Client: The target is a transcriptional regulatory family protein from Actinomycetes, possibly just one domain of it: MIRDGREVHLTPTEWSMLAVLVRNRGKLVGQKELLHEVWGPAYSSETHYLRVYLAQLRRKLEIDPAHPKHLLTEAGMGYRFQE

My starting nanobody, numbered sequentially along the chain, is: QVQLVESGGGLVQAGGSLRLSCAASGRTSSIHSMGWFRQAPGKEREIVGAIISSIDVAYYADSVRGRVTISRDYAQNTVYLQMNSLKPEDTAVYYCAADTGAYVYNGLAPEAFDYWGQGTQVTVSS

Predicted structure:
Amino acid sequence: MIRDGREVHLTPTEWSMLAVLVRNRGKLVGQKELLHEVWGPAYSSETHYLRVYLAQLRRKLEIDPAHPKHLLTEAGMGYRFQE
Amino acid sequence: QVQLVESGGGLVQAGGSLRLSCAASGRTSSIHSMGWFRQAPGKEREIVGAIISSIDVAYYADSVRGRVTISRDYAQNTVYLQMNSLKPEDTAVYYCAADTGAYVYNGLAPEAFDYWGQGTQVTVSS
């Protein structure tokens, strides 16, 4: 379960990544698309940023970050927000 | 197709509190996130905070963090900005904004929001 957002502080980058994933809830968002949306068109290969920020979002929003229910990785393809 | 109307602004002494409201109407199901911005005279419009409509997760700018809370009334399509411990530097016109667009680079920049209210004045006296 996602924690109550009123008790969680997000950075601007964390907000942007979450907002993109939630806007596309239930659907896969590819790595390049997510980098582009969050960091801009100059970012296309920095996929490790996605892993770092997803881990940070899971720590802040998932009940159990090690077994996420909402912020899911689709290995080699991208990420998905599941309601 | 979305209309936003702010209310609740006014004059308050430093250290006081004020709650702003933003009522949304029209095609409100298209709103992905709502933001509160402010603009002091001679300054650029700046983010105060934002909330993702579907999950109620919020962001707060460093200048107000710990002093403001964004909340929602789903039934009334209304977003609130509760401001506490107000300072004279919080004096500004406060704007509500909605993001209904397909793509944004940073969901916190003014350019990421395609609908705006008319603004409500908040004045904090020392």

Where does it sit?

Consultant: Its CDR2 covers a largely hydrophobic patch around target L10, W15, L18 and V22, while CDR1 and CDR3 reach target R23. All structures and binding effects here are computed estimates, untested by experiment.

Client: Binder Y59 lies against target L10, T11, P12 and W15, while Y105 grazes S16 and E37. Is Y59L/Y105S likely to reinforce the interaction?

Consultant: No, it is likely to undermine it badly. L59 keeps only target L10 and W15, and S105 makes little contact. Losing the ring at 59 may matter, though two substitutions share the result.

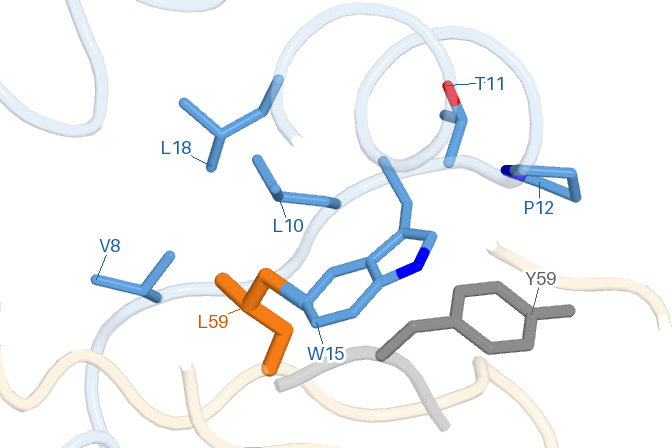
Y59L near target L10, T11, P12 and W15, with the old side chain gray, the new one orange and target residues blue. The close-ups each come from a single predicted structure, whose polar contacts are dashed; some don't hold up in repeat predictions, and the text doesn't count them.

Client: Back on the starting design, I55 contacts target L18, V22 and F81, and V57 contacts G5, L10, L18 and L61. What outcome is expected for I55T/V57T?

Consultant: Probably much weaker binding, with no reliable placement on the target. Two hydroxyls plausibly suit this greasy patch poorly.

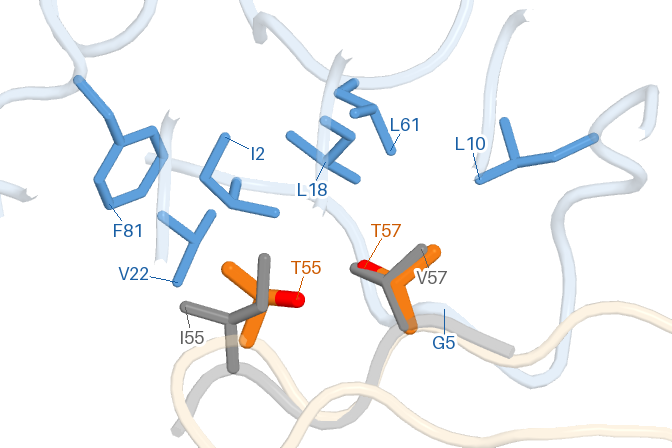
I55T/V57T laid onto the earlier pose, near target L10, L18, V22, L61 and F81.

Client: Binder L108 rests on target P12 and W15. What happens to affinity if it changes along with V57, in V57I/L108N?

Consultant: Predicted affinity falls. I57 retains only target L18 and L61, and N108 merely brushes its neighbors. Either loss of hydrophobic contact could be responsible.

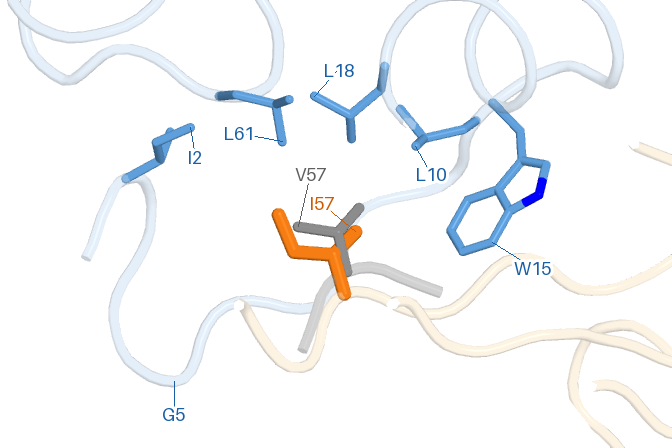
V57I near target L10, L18 and L61.

Client: Is I55S alone, at the position facing target L18, V22 and F81, likely to strengthen the interaction?

Consultant: No, it probably weakens it severely, leaving no dependable pose. This single substitution suggests that 55 needs nonpolar bulk.

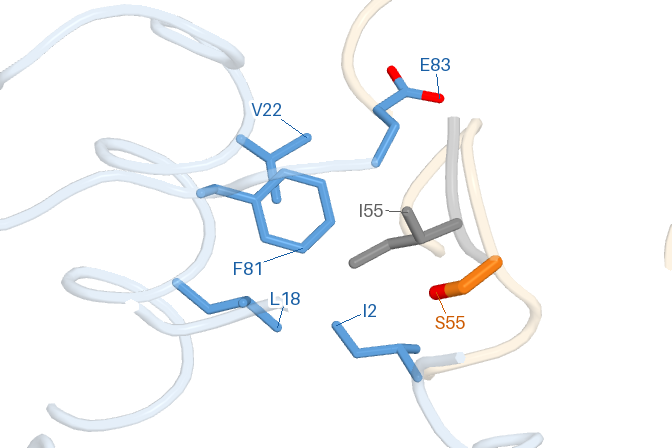
I55S near target L18, V22 and F81.

Client: Binder A50 touches target W15, and G107 skims W15 and S16. What do you expect from A50Q/G107R?

Consultant: Probably diminished binding. Q50 hydrogen-bonds to target W15, and R107 bonds to S16 and forms a salt bridge with E37. However, binder I55 loses target L18 and Y59 loses T11, so the larger side chains may disturb CDR2's fit.

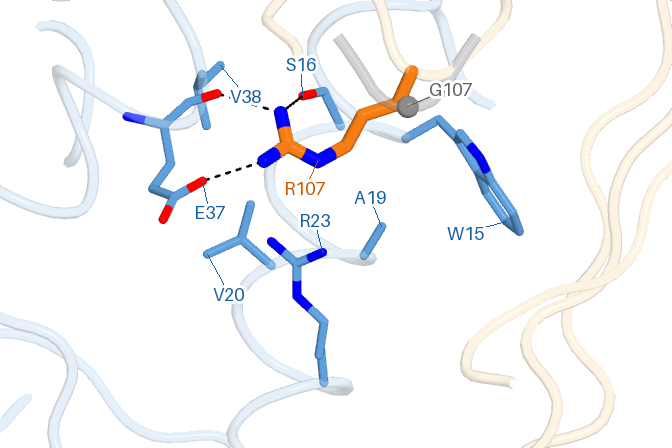
G107R near target S16, V20 and E37.

Client: How does affinity respond to Y59I alone, replacing the ring over target L10, T11, P12 and W15?

Consultant: Predicted affinity falls sharply. I59 misses target T11 and P12, and binder I55 and V57 both lose L18. Hydrophobicity alone seems unable to replace the broad ring.

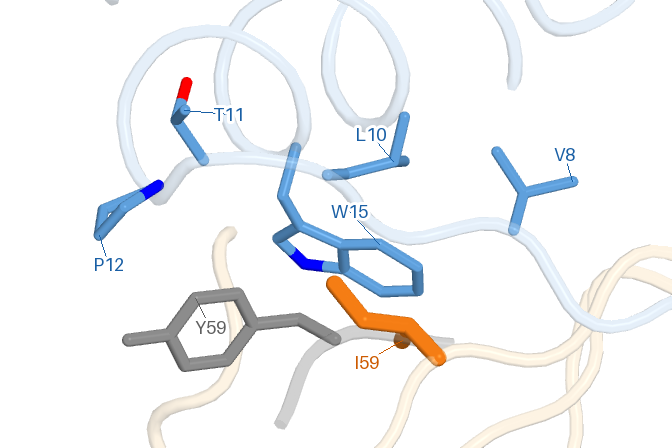
Y59I near target L10, T11, P12 and W15.

Client: Binder V57 sits by target L10, L18 and L61, and A102's backbone bonds to R23. Is V57H/A102W likely to reinforce binding?

Consultant: No, it is likely far weaker, and the complex has no trustworthy pose. Polar histidine may fit poorly among leucines, or tryptophan may crowd CDR3.

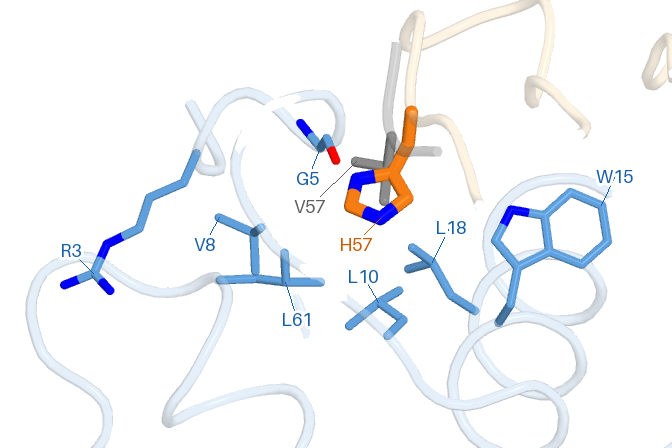
V57H near target L10, L18 and L61.

Client: Binder H32 leans on target R23. What is expected when it changes together with that same valine, in H32D/V57L?

Consultant: Probably poorer binding. D32 still touches target R23, but binder D99 loses its salt bridge there. L57 contacts target V8 and L10, leaving L18 and L61. Either change could explain it.

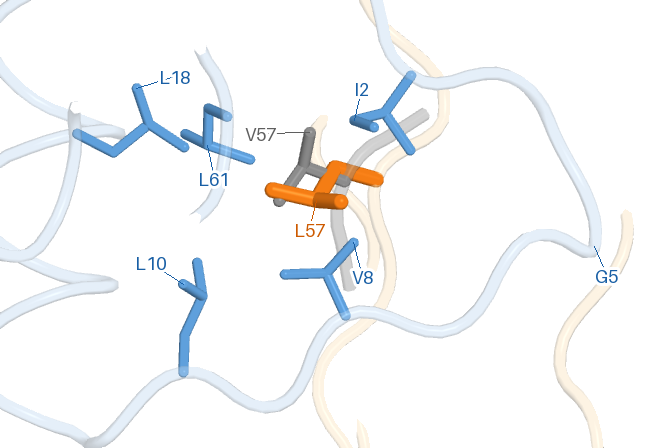
V57L near target V8, L10, L18 and L61.

Client: Binder Y103 only grazes target R23 and E37. What does affinity do with Y59V/Y103K, which also replaces the ring over target P12 and W15?

Consultant: Modeled affinity falls. V59 keeps just target W15, K103 finds no lasting partner, and binder D99's salt bridge disappears. That fits a need for the ring at 59, without isolating it.

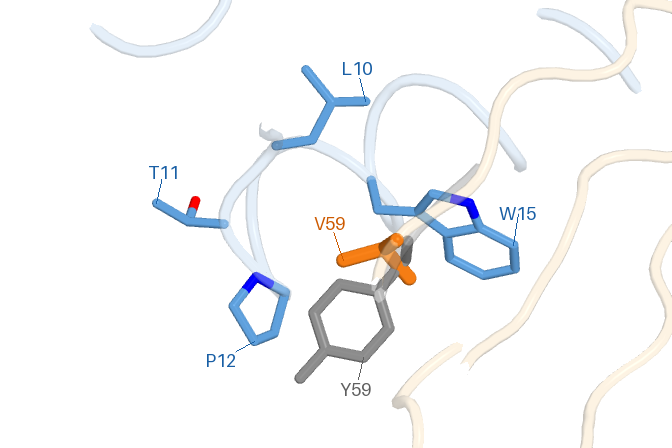
Y59V near target L10, T11, P12 and W15.

Client: Binder S54 scarcely reaches target V22 and R25. Is S54F likely to reinforce the interaction?

Consultant: Yes, it likely does, and this becomes the best design so far. F54 lies against target V22, R25, F81 and E83, apparently covering surface that serine leaves open.

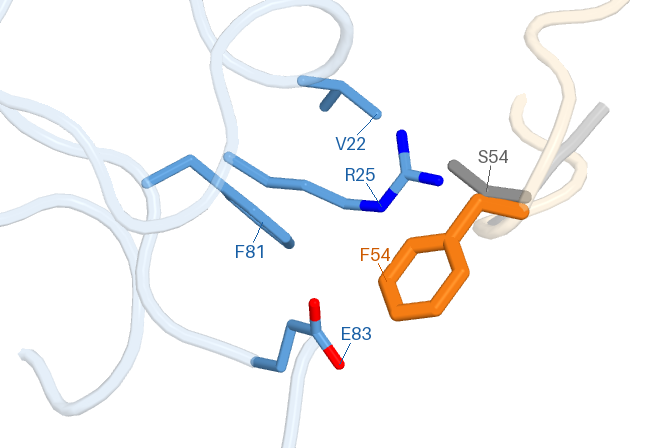
S54F near target V22, R25, F81 and E83.

Client: With F54 kept, binder D56 has no stable contact, while Y105 bonds backbone to backbone with target E37 and touches V38, G40 and P41. What is the outlook for D56N/Y105I?

Consultant: Probably diminished binding. N56 barely meets the target, I105 keeps only target G40, and binder F54 loses most of its partners, which may account for the decline.

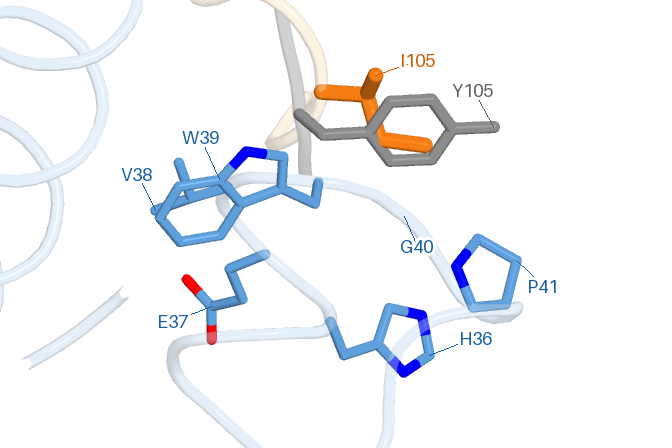
Y105I near target E37, V38, G40 and P41.

Client: Binder V104 rests against target E37. What happens to affinity with V104P?

Consultant: It is predicted to fall. P104 only brushes target R23, and binder I55 loses L18 and V22. Proline may constrain CDR3 in a way that unsettles CDR2.

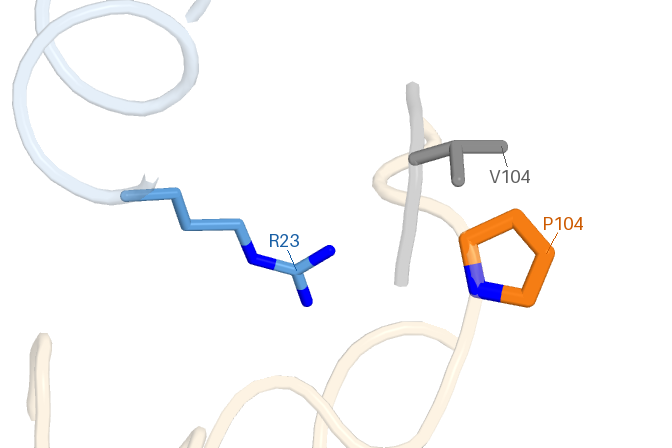
V104P near target R23, with the old binder laid onto the new pose.

Client: Binder G107 now makes a backbone hydrogen bond to target S16. Is G107N likely to strengthen the interaction?

Consultant: No, it likely leaves it as is, so glycine stays. N107 touches target S16 and bonds to its backbone, seemingly trading one bond for another.

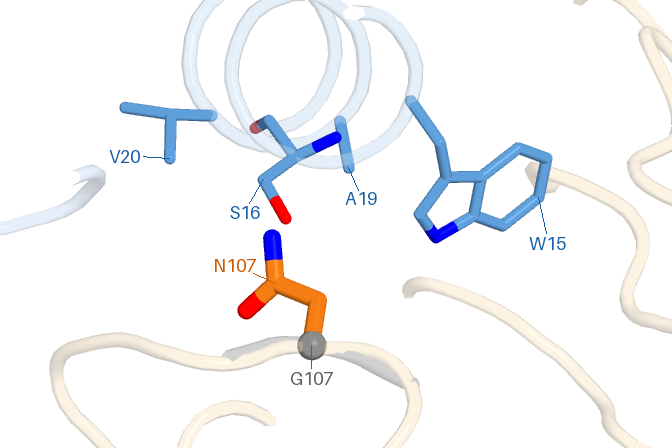
G107N near target W15 and S16.

Client: Here binder Y59 covers target T11, P12 and W15. What should I expect from Y59K?

Consultant: Probably greatly diminished binding. K59 touches target W15 and bonds to the L10 backbone, but the binder shifts. Like every other replacement here, it loses target P12, suggesting that the ring's reach matters.

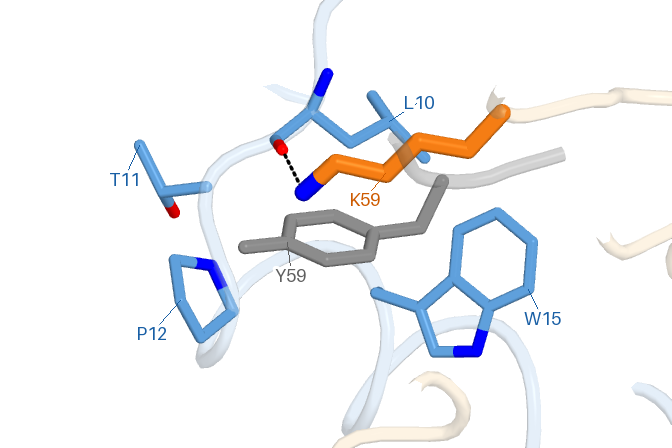
Y59K near target L10, T11, P12 and W15.

Client: Binder S53 barely meets target V22, and D56 has no steady partner. What happens to affinity with S53W/D56G?

Consultant: Predicted affinity rises, making this the best design so far. W53 has no lasting contact and G56 only grazes target G5, so contacts don't explain it. Glycine might let the loop turn more easily.

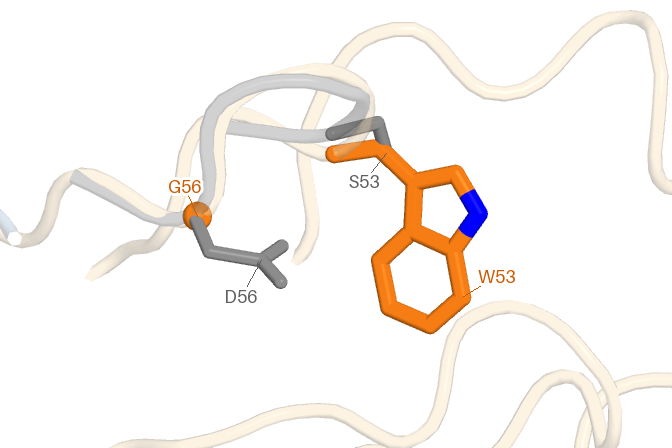
S53W/D56G, with no target residue close enough to be drawn.

Client: Carrying those forward, binder I55 contacts target L18, V22 and F81, and Y105 contacts E37, G40 and P41. Is I55F/Y105R likely to reinforce binding?

Consultant: Yes, likely by a lot, and it becomes the best design so far. The binder shifts, with F55 nestling among target L18, L61, H70, L71 and F81, while R105 only skims R23. The larger ring plausibly fills the patch better, though neither substitution is assessed alone.

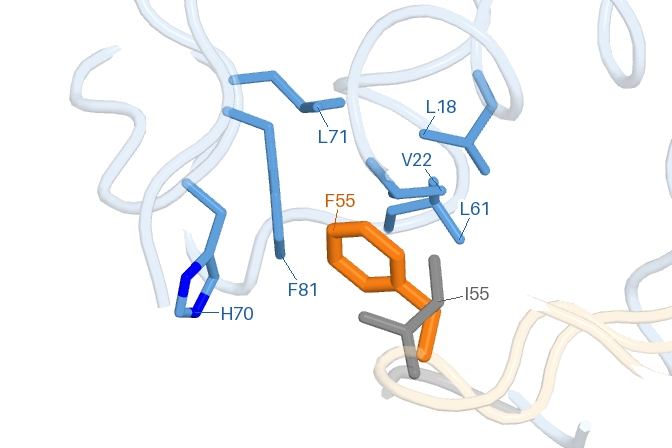
I55F near target L18, L61, H70, L71 and F81, with the old binder laid onto the new pose.

Client: In that design, binder F54 contacts target H70, F81 and E83. What is the expected outcome of F54Q?

Consultant: Probably much poorer binding. Q54 hardly touches target R25 and E83, the pose moves, and binder F55 loses target L61, H70 and L71. The ring at 54 may help seat its neighbor.

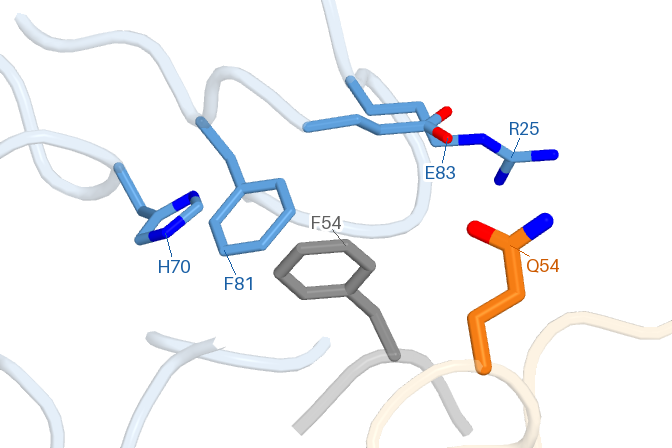
F54Q near target R25, H70, F81 and E83.

Client: Binder H32 now bonds to the backbone of target V22 and leans on R23. What happens to affinity with H32W?

Consultant: Computed affinity drops steeply. W32 touches target V22, R23 and R25 but lacks the hydrogen bond, and binder I52 and V57 lose contacts. Its bulk may displace CDR2.

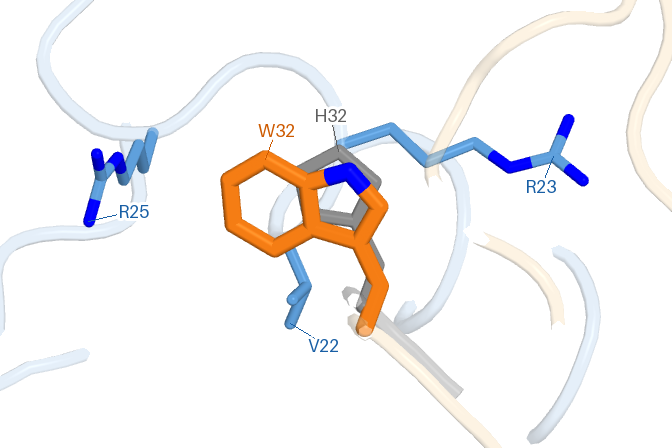
H32W near target V22, R23 and R25.

Client: Which design comes out best overall?

Consultant: The S53W/S54F/I55F/D56G/Y105R mutant, which has a confidently modeled interface and is predicted to bind far better than the start: QVQLVESGGGLVQAGGSLRLSCAASGRTSSIHSMGWFRQAPGKEREIVGAIIWFFGVAYYADSVRGRVTISRDYAQNTVYLQMNSLKPEDTAVYYCAADTGAYVRNGLAPEAFDYWGQGTQVTVSS

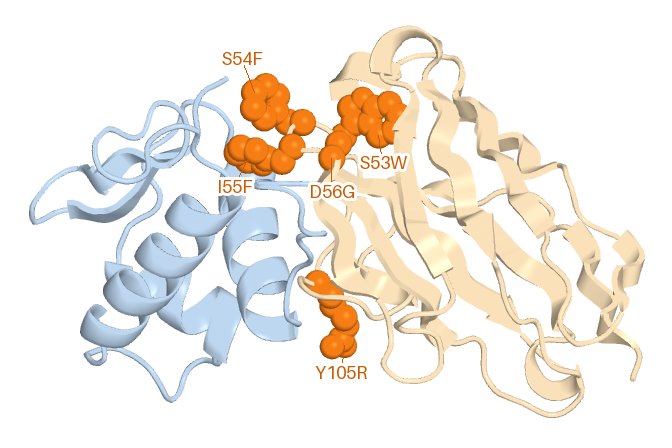
The final complex, with the target pale blue, the binder pale orange and side chains that differ from the start as orange spheres.

Client: So what does this target want from a binder?

Consultant: The predictions favor a hydrophobic, aromatic CDR2: F54 against target H70 and F81, F55 reaching L18, L61 and L71, and Y59 spanning P12 and W15. Nonpolar binder I52, V57 and L108 complete the patch, although the evidence for valine and leucine comes only from paired substitutions. At the polar edge, the favored design keeps binder H32 bonded to target V22 and D99 paired with R23.

The predictions argue against small or polar side chains at 54 and 55, nonaromatic ones at 59, tryptophan at 32 and proline at 104. They also discourage adding hydrogen bonds or salt bridges at the expense of CDR2's fit.